The target is the ribonuclease P protein component from Candidatus Nealsonbacteria.

Target sequence: MPKENRLSKEKDFERVFAGGKSFKEKKIVLKKAENNLDFSRFGFIVGKRVSLKAVERNRIKRKMRESAKTNNLKKGYDAVVIALPGIKEDEIENDMRMLFKKSRMFKNEENINSSN

Starting binder: DEDEEEEIIELLERYAKEKSVSPELWEKIKKYVLDILRDLKERGESDYEELAEDIFDVLLLLFEDQQ

A model of the two together, with the target as the first chain:
Amino acid sequence: MPKENRLSKEKDFERVFAGGKSFKEKKIVLKKAENNLDFSRFGFIVGKRVSLKAVERNRIKRKMRESAKTNNLKKGYDAVVIALPGIKEDEIENDMRMLFKKSRMFKNEENINSSN
Amino acid sequence: DEDEEEEIIELLERYAKEKSVSPELWEKIKKYVLDILRDLKERGESDYEELAEDIFDVLLLLFEDQQ
């Protein structure tokens, strides 16, 4: 994911947690808040309670990040995505998709539901 | 009623003391955890104690002064 699409500053994380809305799908939590940009930014967090091994945490983080590399996501949001203990790596792609649907992060919900 | 949130706060406060979390950081993270739990409660989520601890640890990792 490009650097401009990453949340990195502590103040940006604070703004999302102070004023955003929260959603959950299985073992993934998403909190989002509007930003003033022409693009969305994402922060992915995998805590030590998920795994004590950094290699495993980084692999999970990468899988979540890959699920956000679609052109079908809305612009103008900062989102923080949190992996919880018990997350199943082979389900992350589908769980992230459902999470984006629940949080209304997709640009066109009609295309996702295949309604013509 | 409000007793559920008080029980969560007591759990998290004990957890924060075990990890030597500063008072300033505790108040910030406590607020953020409760805010998330309230949102998820509106969507029918349960098992708040485990969820609260999991989210608390993530926020501690994120906002811990590492510099």

Every structure and change in binding here is a computed prediction, not a measurement.

## Step 1: Positions 40 and 45

We alter the binder by Leu40Lys/Glu45Tyr, and its predicted grip loosens sharply. Leu40, in the second helix, originally rests against target Ser22, Phe23 and Lys24, while Glu45, in the following loop, forms a salt bridge with Lys24. The variant has no reliable pose, but trading that attraction for a nearby positive charge plausibly hurts.

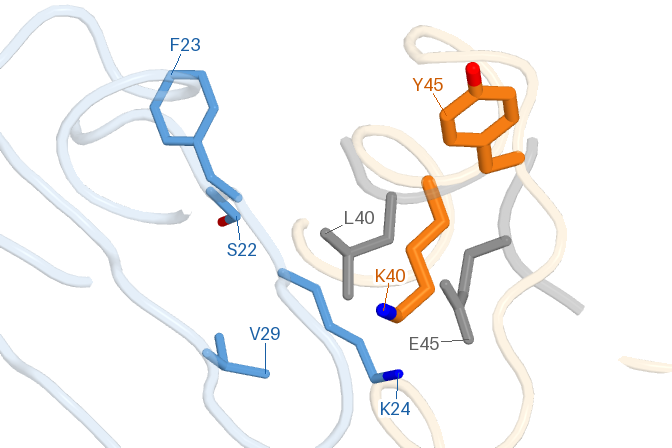
Leu40Lys/Glu45Tyr is overlaid on the earlier pose beside target Ser22, Phe23 and Lys24, with old side chains gray, new ones orange and target residues blue. The close-ups each come from a single predicted structure, whose polar contacts are dashed; the description keeps to bonds found in a majority of the models.

## Step 2: Positions 39 and 51

All told, the Asp39Asn/Leu51Lys variant is predicted to bind far more weakly. Asp39 hydrogen-bonds to target Ser22 and pairs with Lys31; Leu51, in the third helix, touches target Lys24 and Leu84. Again the placement is uncertain. Losing an acid or adding a lysine could each suit this basic surface poorly.

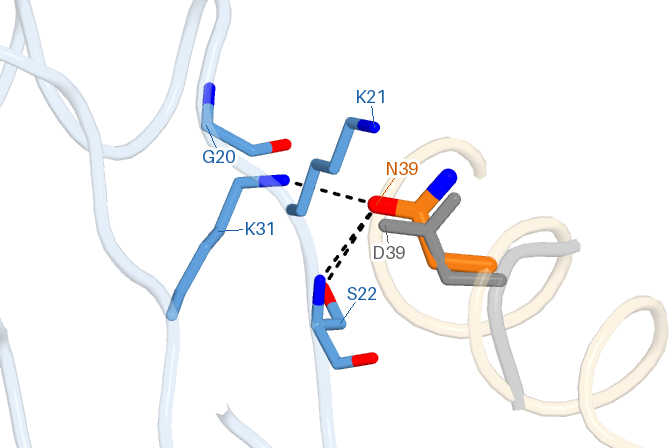
Asp39Asn is shown with target Ser22 and Lys31.

## Step 3: Positions 43 and 66

Arg43Gln/Gln66Met is likely beneficial for binding. Gln43 keeps arginine's contact with target Phe23 and adds a hydrogen bond to the Ser22 backbone. Near the binder's end, Met66 reaches target Glu10 and Phe13, where glutamine had no lasting partner. Either could outweigh binder Tyr15's lost hydrogen bond to target Arg49. We carry both forward in our reference, the best design so far.

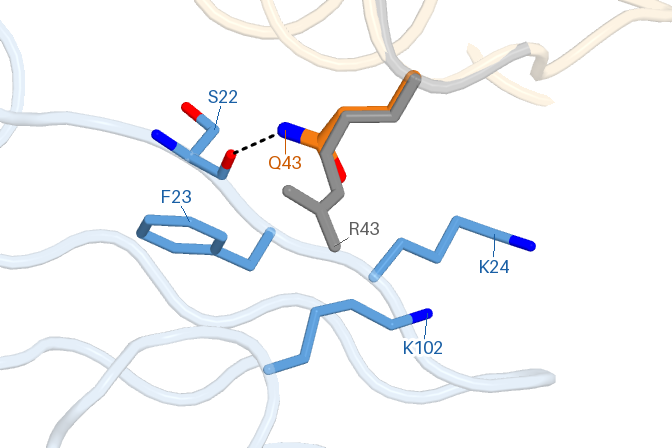
Arg43Gln is shown with target Ser22, Phe23 and Lys24.

## Step 4: Positions 40 and 63

As far as predicted binding goes, Leu40Tyr/Phe63Lys is very detrimental. Tyr40 touches target Lys24 and Val29 but leaves Ser22 and Phe23. In the third helix, Phe63 covers target Glu10, Phe13, Glu14 and Phe17; lysine retains only Glu10. Its new salt bridge there seems poor compensation, and several others disappear.

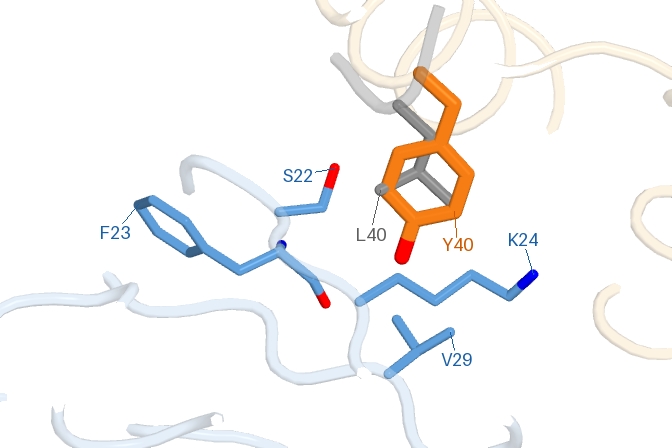
Leu40Tyr is shown with target Ser22, Phe23, Lys24 and Val29.

## Step 5: Positions 43 and 63

Gln43Thr/Phe63Arg makes for a worse binder in the model. Neither new side chain holds a steady contact, so Gln43's backbone hydrogen bond and Phe63's aromatic packing both go. Together with step 4, this suggests that position 63 prefers a ring to a positive charge, despite the target's nearby glutamates.

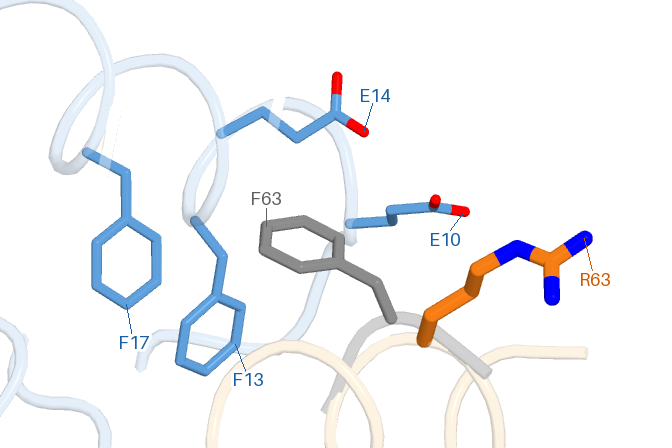
Phe63Arg is shown with target Glu10, Phe13, Glu14 and Phe17.

## Step 6: Positions 40 and 62

Carrying Leu40Ile/Leu62Phe, the binder is probably about as strong as the reference, which stays. Ile40 shifts to target Lys24 and Val29. Phe62, in the third helix, keeps leucine's contacts with target Phe13 and Ile45 but loses Phe17. Both replacements preserve hydrophobic character, which may explain the tolerance.

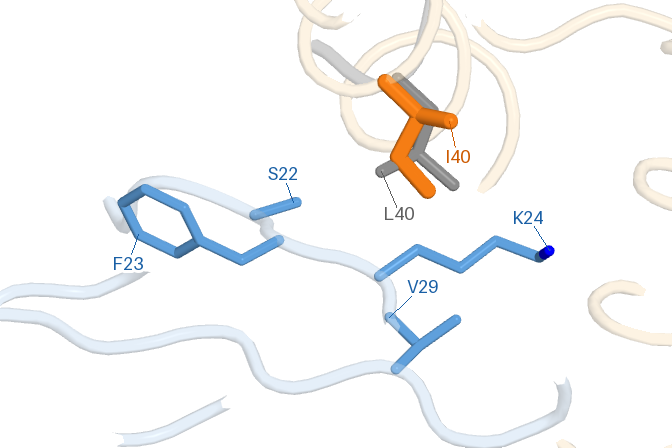
Leu40Ile is shown with target Ser22, Phe23, Lys24 and Val29.

## Step 7: Positions 40 and 57

With Leu40Asp/Asp57Gln, the computed grip loosens greatly. Asp40 only grazes target Lys24, giving up leucine's broader contact. Gln57, in the third helix, still lies against target Arg49 but cannot keep aspartate's salt bridge. Other salt bridges vanish too, so the damage may extend beyond these sites.

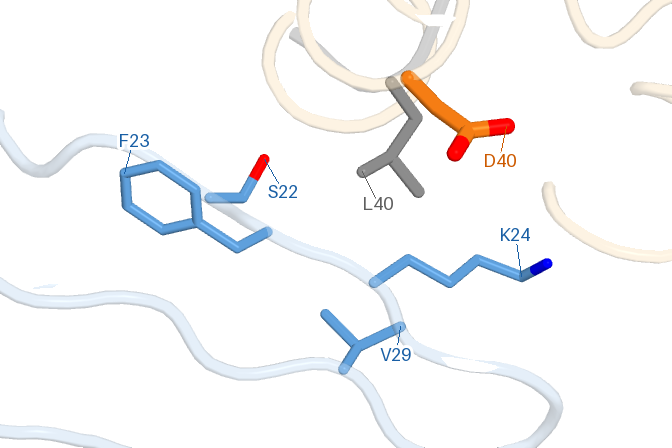
Leu40Asp is shown with target Ser22, Phe23 and Lys24.

## Step 8: Positions 15 and 39

Overall, the Tyr15Gln/Asp39Glu variant is expected to bind much as before, and we keep the reference. Tyr15, in the first helix, only brushes target Arg49, so glutamine's detachment probably costs little. Glu39 preserves the hydrogen bonds to target Ser22 and the Lys31 salt bridge, though not the one to Lys21. Either acid seems to serve.

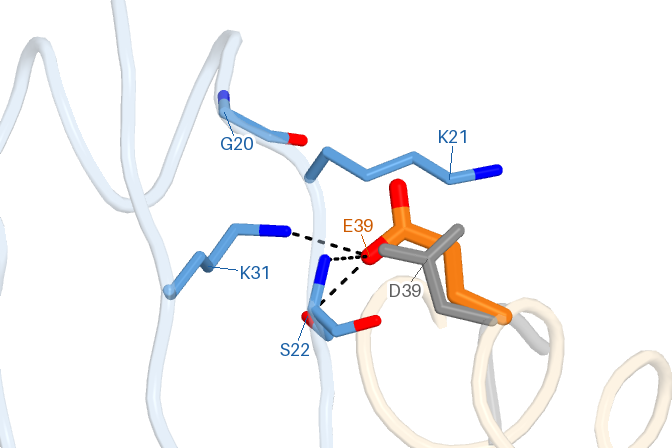
Asp39Glu is shown with target Lys21, Ser22 and Lys31.

## Step 9: Positions 58 and 62

Relative to the reference, Val58Ala/Leu62Phe likely helps binding. Valine sits against target Ile45 and Ile82, which alanine hardly reaches; a helical turn away, Phe62 meets target Phe13 and Ile45. Binder Asp57 trades its salt bridge for hydrogen bonds to the backbone of target Lys48 and Arg49.

Since Phe62 brought no net gain alongside Ile40, perhaps the smaller alanine lets the helix settle with the larger ring. Neither replacement is tested alone, and both enter the reference.

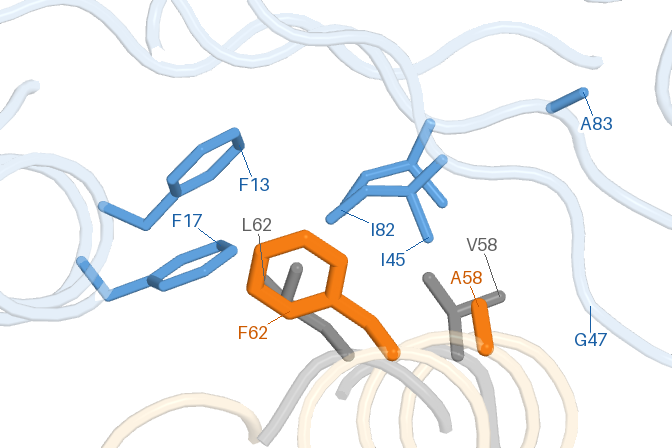
Val58Ala/Leu62Phe is shown with target Phe13, Phe17, Ile45 and Ile82.

## Step 10: Positions 54 and 61

For predicted binding, Asp54Gln/Leu61Gln is roughly neutral and is not kept. Gln54 stays against target Pro85 but loses the Arg49 salt bridge. Leu61 touches target Gly47, Lys48 and Arg57; glutamine leaves Arg57 and hydrogen-bonds to the Lys48 backbone. That bond may offset the loss of binder Asp57's backbone bonds.

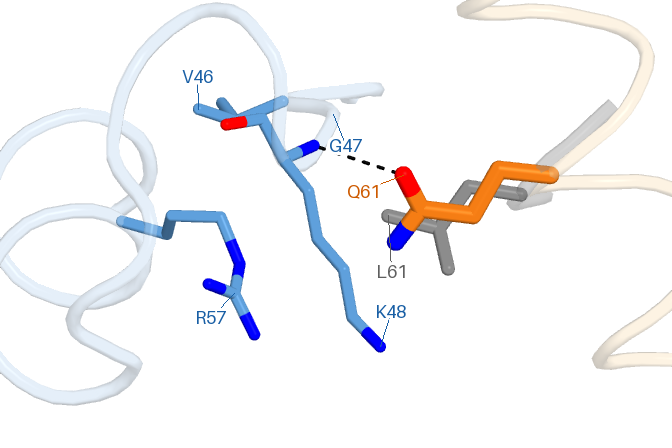
Leu61Gln is shown with target Gly47, Lys48 and Arg57.

## Step 11: Positions 48 and 57

Against the target, Tyr48Leu/Asp57Arg makes for an essentially unchanged binder in the model, so the reference stands. Binder position 48 has no steady contact either way. The new arginine loses aspartate's backbone hydrogen bonds and sits against the like-charged target Arg49. These contacts do not explain the tolerance.

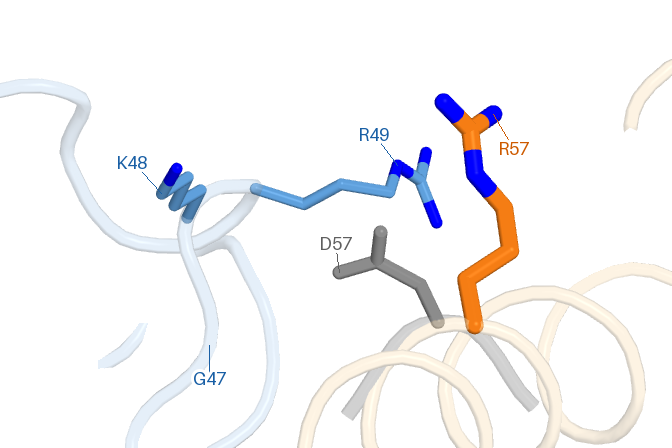
Asp57Arg is shown with target Lys48 and Arg49.

## Step 12: Positions 40 and 45

Carrying Leu40Pro/Glu45Ile, the binder is probably weaker than the reference. Pro40 retains only target Ser22, and binder Ile45 touches target Lys24 without a salt bridge. Proline may also distort the helix, consistent with binder Asp39 and Gln43 each losing a hydrogen bond to target Ser22.

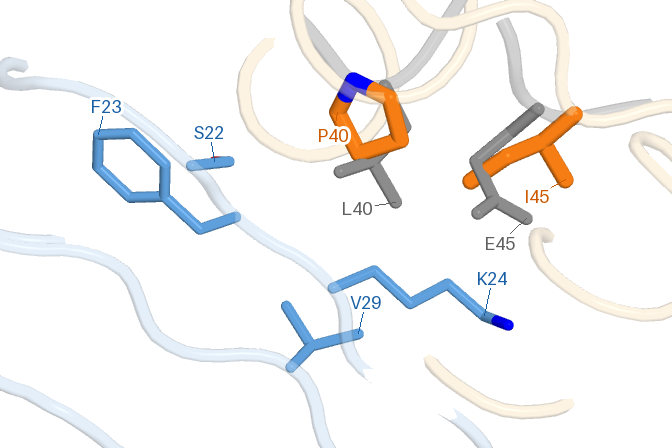
Leu40Pro/Glu45Ile is shown with target Ser22, Phe23 and Lys24.

## Step 13: Positions 28 and 59

We alter the binder by Lys28Gln/Leu59Arg, and its modelled hold slackens considerably. Lys28, in the second helix, bridges target Glu10 and Glu14; glutamine just skims Glu14. Arg59 gains a Glu14 salt bridge and, like leucine, touches target Phe17, but binder Phe63 loses both glutamates. The relocated charge appears a poor substitute.

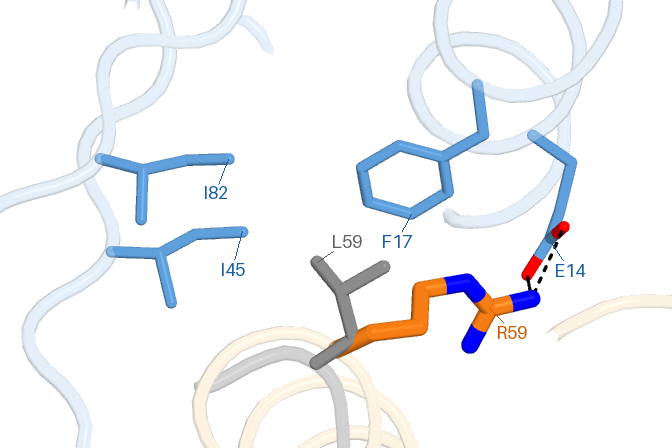
Leu59Arg is shown with target Glu14 and Phe17.

## Step 14: Positions 36 and 58

All told, the Ile36Glu/Ala58Gly variant is predicted to bind much more weakly. Ile36, in the second helix, leans on target Lys31; glutamate makes a salt bridge there and a hydrogen bond to target Ser22. Gly58 loses alanine's faint touch on target Ile82. The contacts hardly explain the drop, though burying a charge or destabilizing a helix with glycine might.

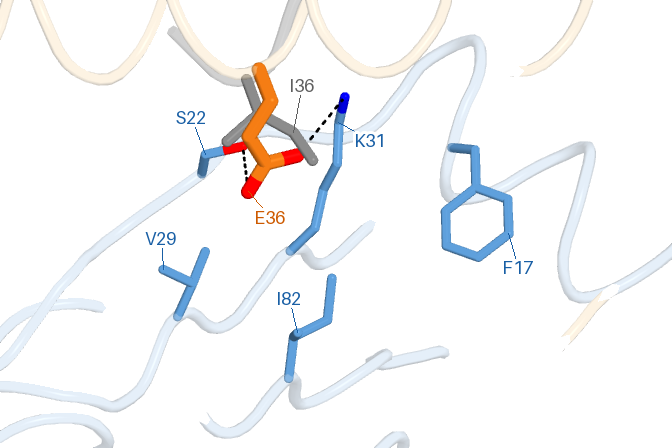
Ile36Glu is shown with target Ser22, Val29 and Lys31.

## Step 15: Positions 54 and 62

Asp54Asn/Phe62Tyr is likely detrimental to binding. Asn54 exchanges the salt bridge to target Arg49 for a hydrogen bond. Tyr62 keeps target Phe13 and Ile45 and adds Phe17. Because losing Asp54's charge was tolerated in step 10, we might suspect the hydroxyl in this greasy patch, though the pair cannot be separated.

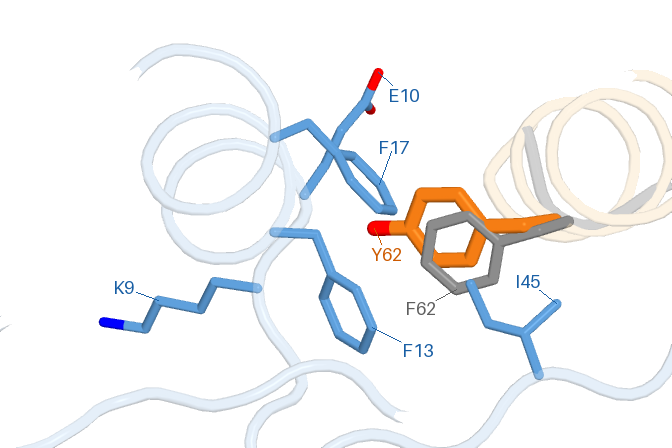
Phe62Tyr is shown with target Phe13, Phe17 and Ile45.

## Step 16: Positions 36 and 61

As far as computed binding goes, Ile36Lys/Leu61Phe is strongly detrimental. Lys36 still touches target Lys31, now bringing like charges together. Phe61 adds target Val46 to leucine's contacts. Both charges tried at position 36 accompany large losses, suggesting a hydrophobic preference, although the partner replacements may contribute.

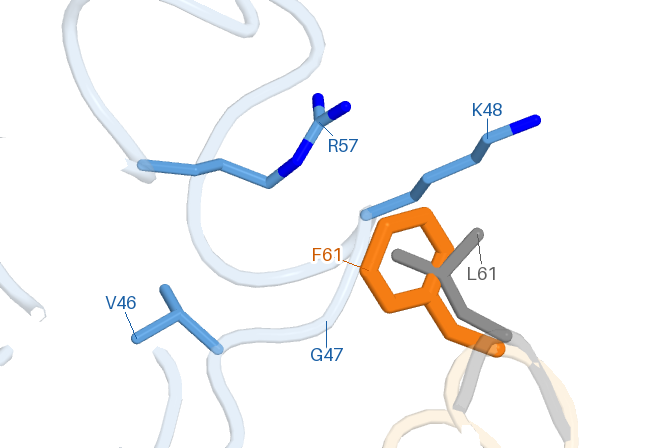
Leu61Phe is shown with target Val46, Gly47, Lys48 and Arg57.

## What the target wants

The best design comes from step 9. It carries Arg43Gln/Val58Ala/Leu62Phe/Gln66Met and is predicted, with a confident interface, to bind far better than the start.

Final binder: DEDEEEEIIELLERYAKEKSVSPELWEKIKKYVLDILRDLKEQGESDYEELAEDIFDALLLFFEDMQ

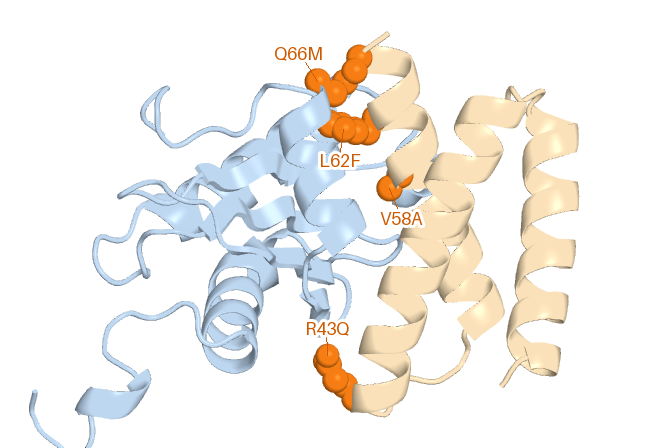
The final complex shows the target in pale blue and the binder in pale orange, with side chains that differ from the start as orange spheres.

Since replacements come in pairs, individual preferences remain inferences. The predictions favor a hydrophobic third helix over target Phe13, Phe17 and Ile45: binder Leu59, Phe62 and Phe63, with alanine at 58 and methionine at 66. On the second helix, they favor isoleucine at 36 and leucine or isoleucine at 40.

Around these, they favor matched polar partners: binder Lys28 for target Glu10 and Glu14, an acid at 39 for target Ser22 and Lys31, Gln43 for the target Ser22 backbone, and Glu45 for target Lys24. Binder positions 15, 48, 54, 57 and 61 each tolerate change in some combinations.

The predictions argue against charges at binder positions 36, 40, 51, 59 and 63, and against proline at 40, glycine at 58 and tyrosine at 40 or 62. On this target, a new salt bridge appears a poor trade for a well-placed hydrophobic side chain.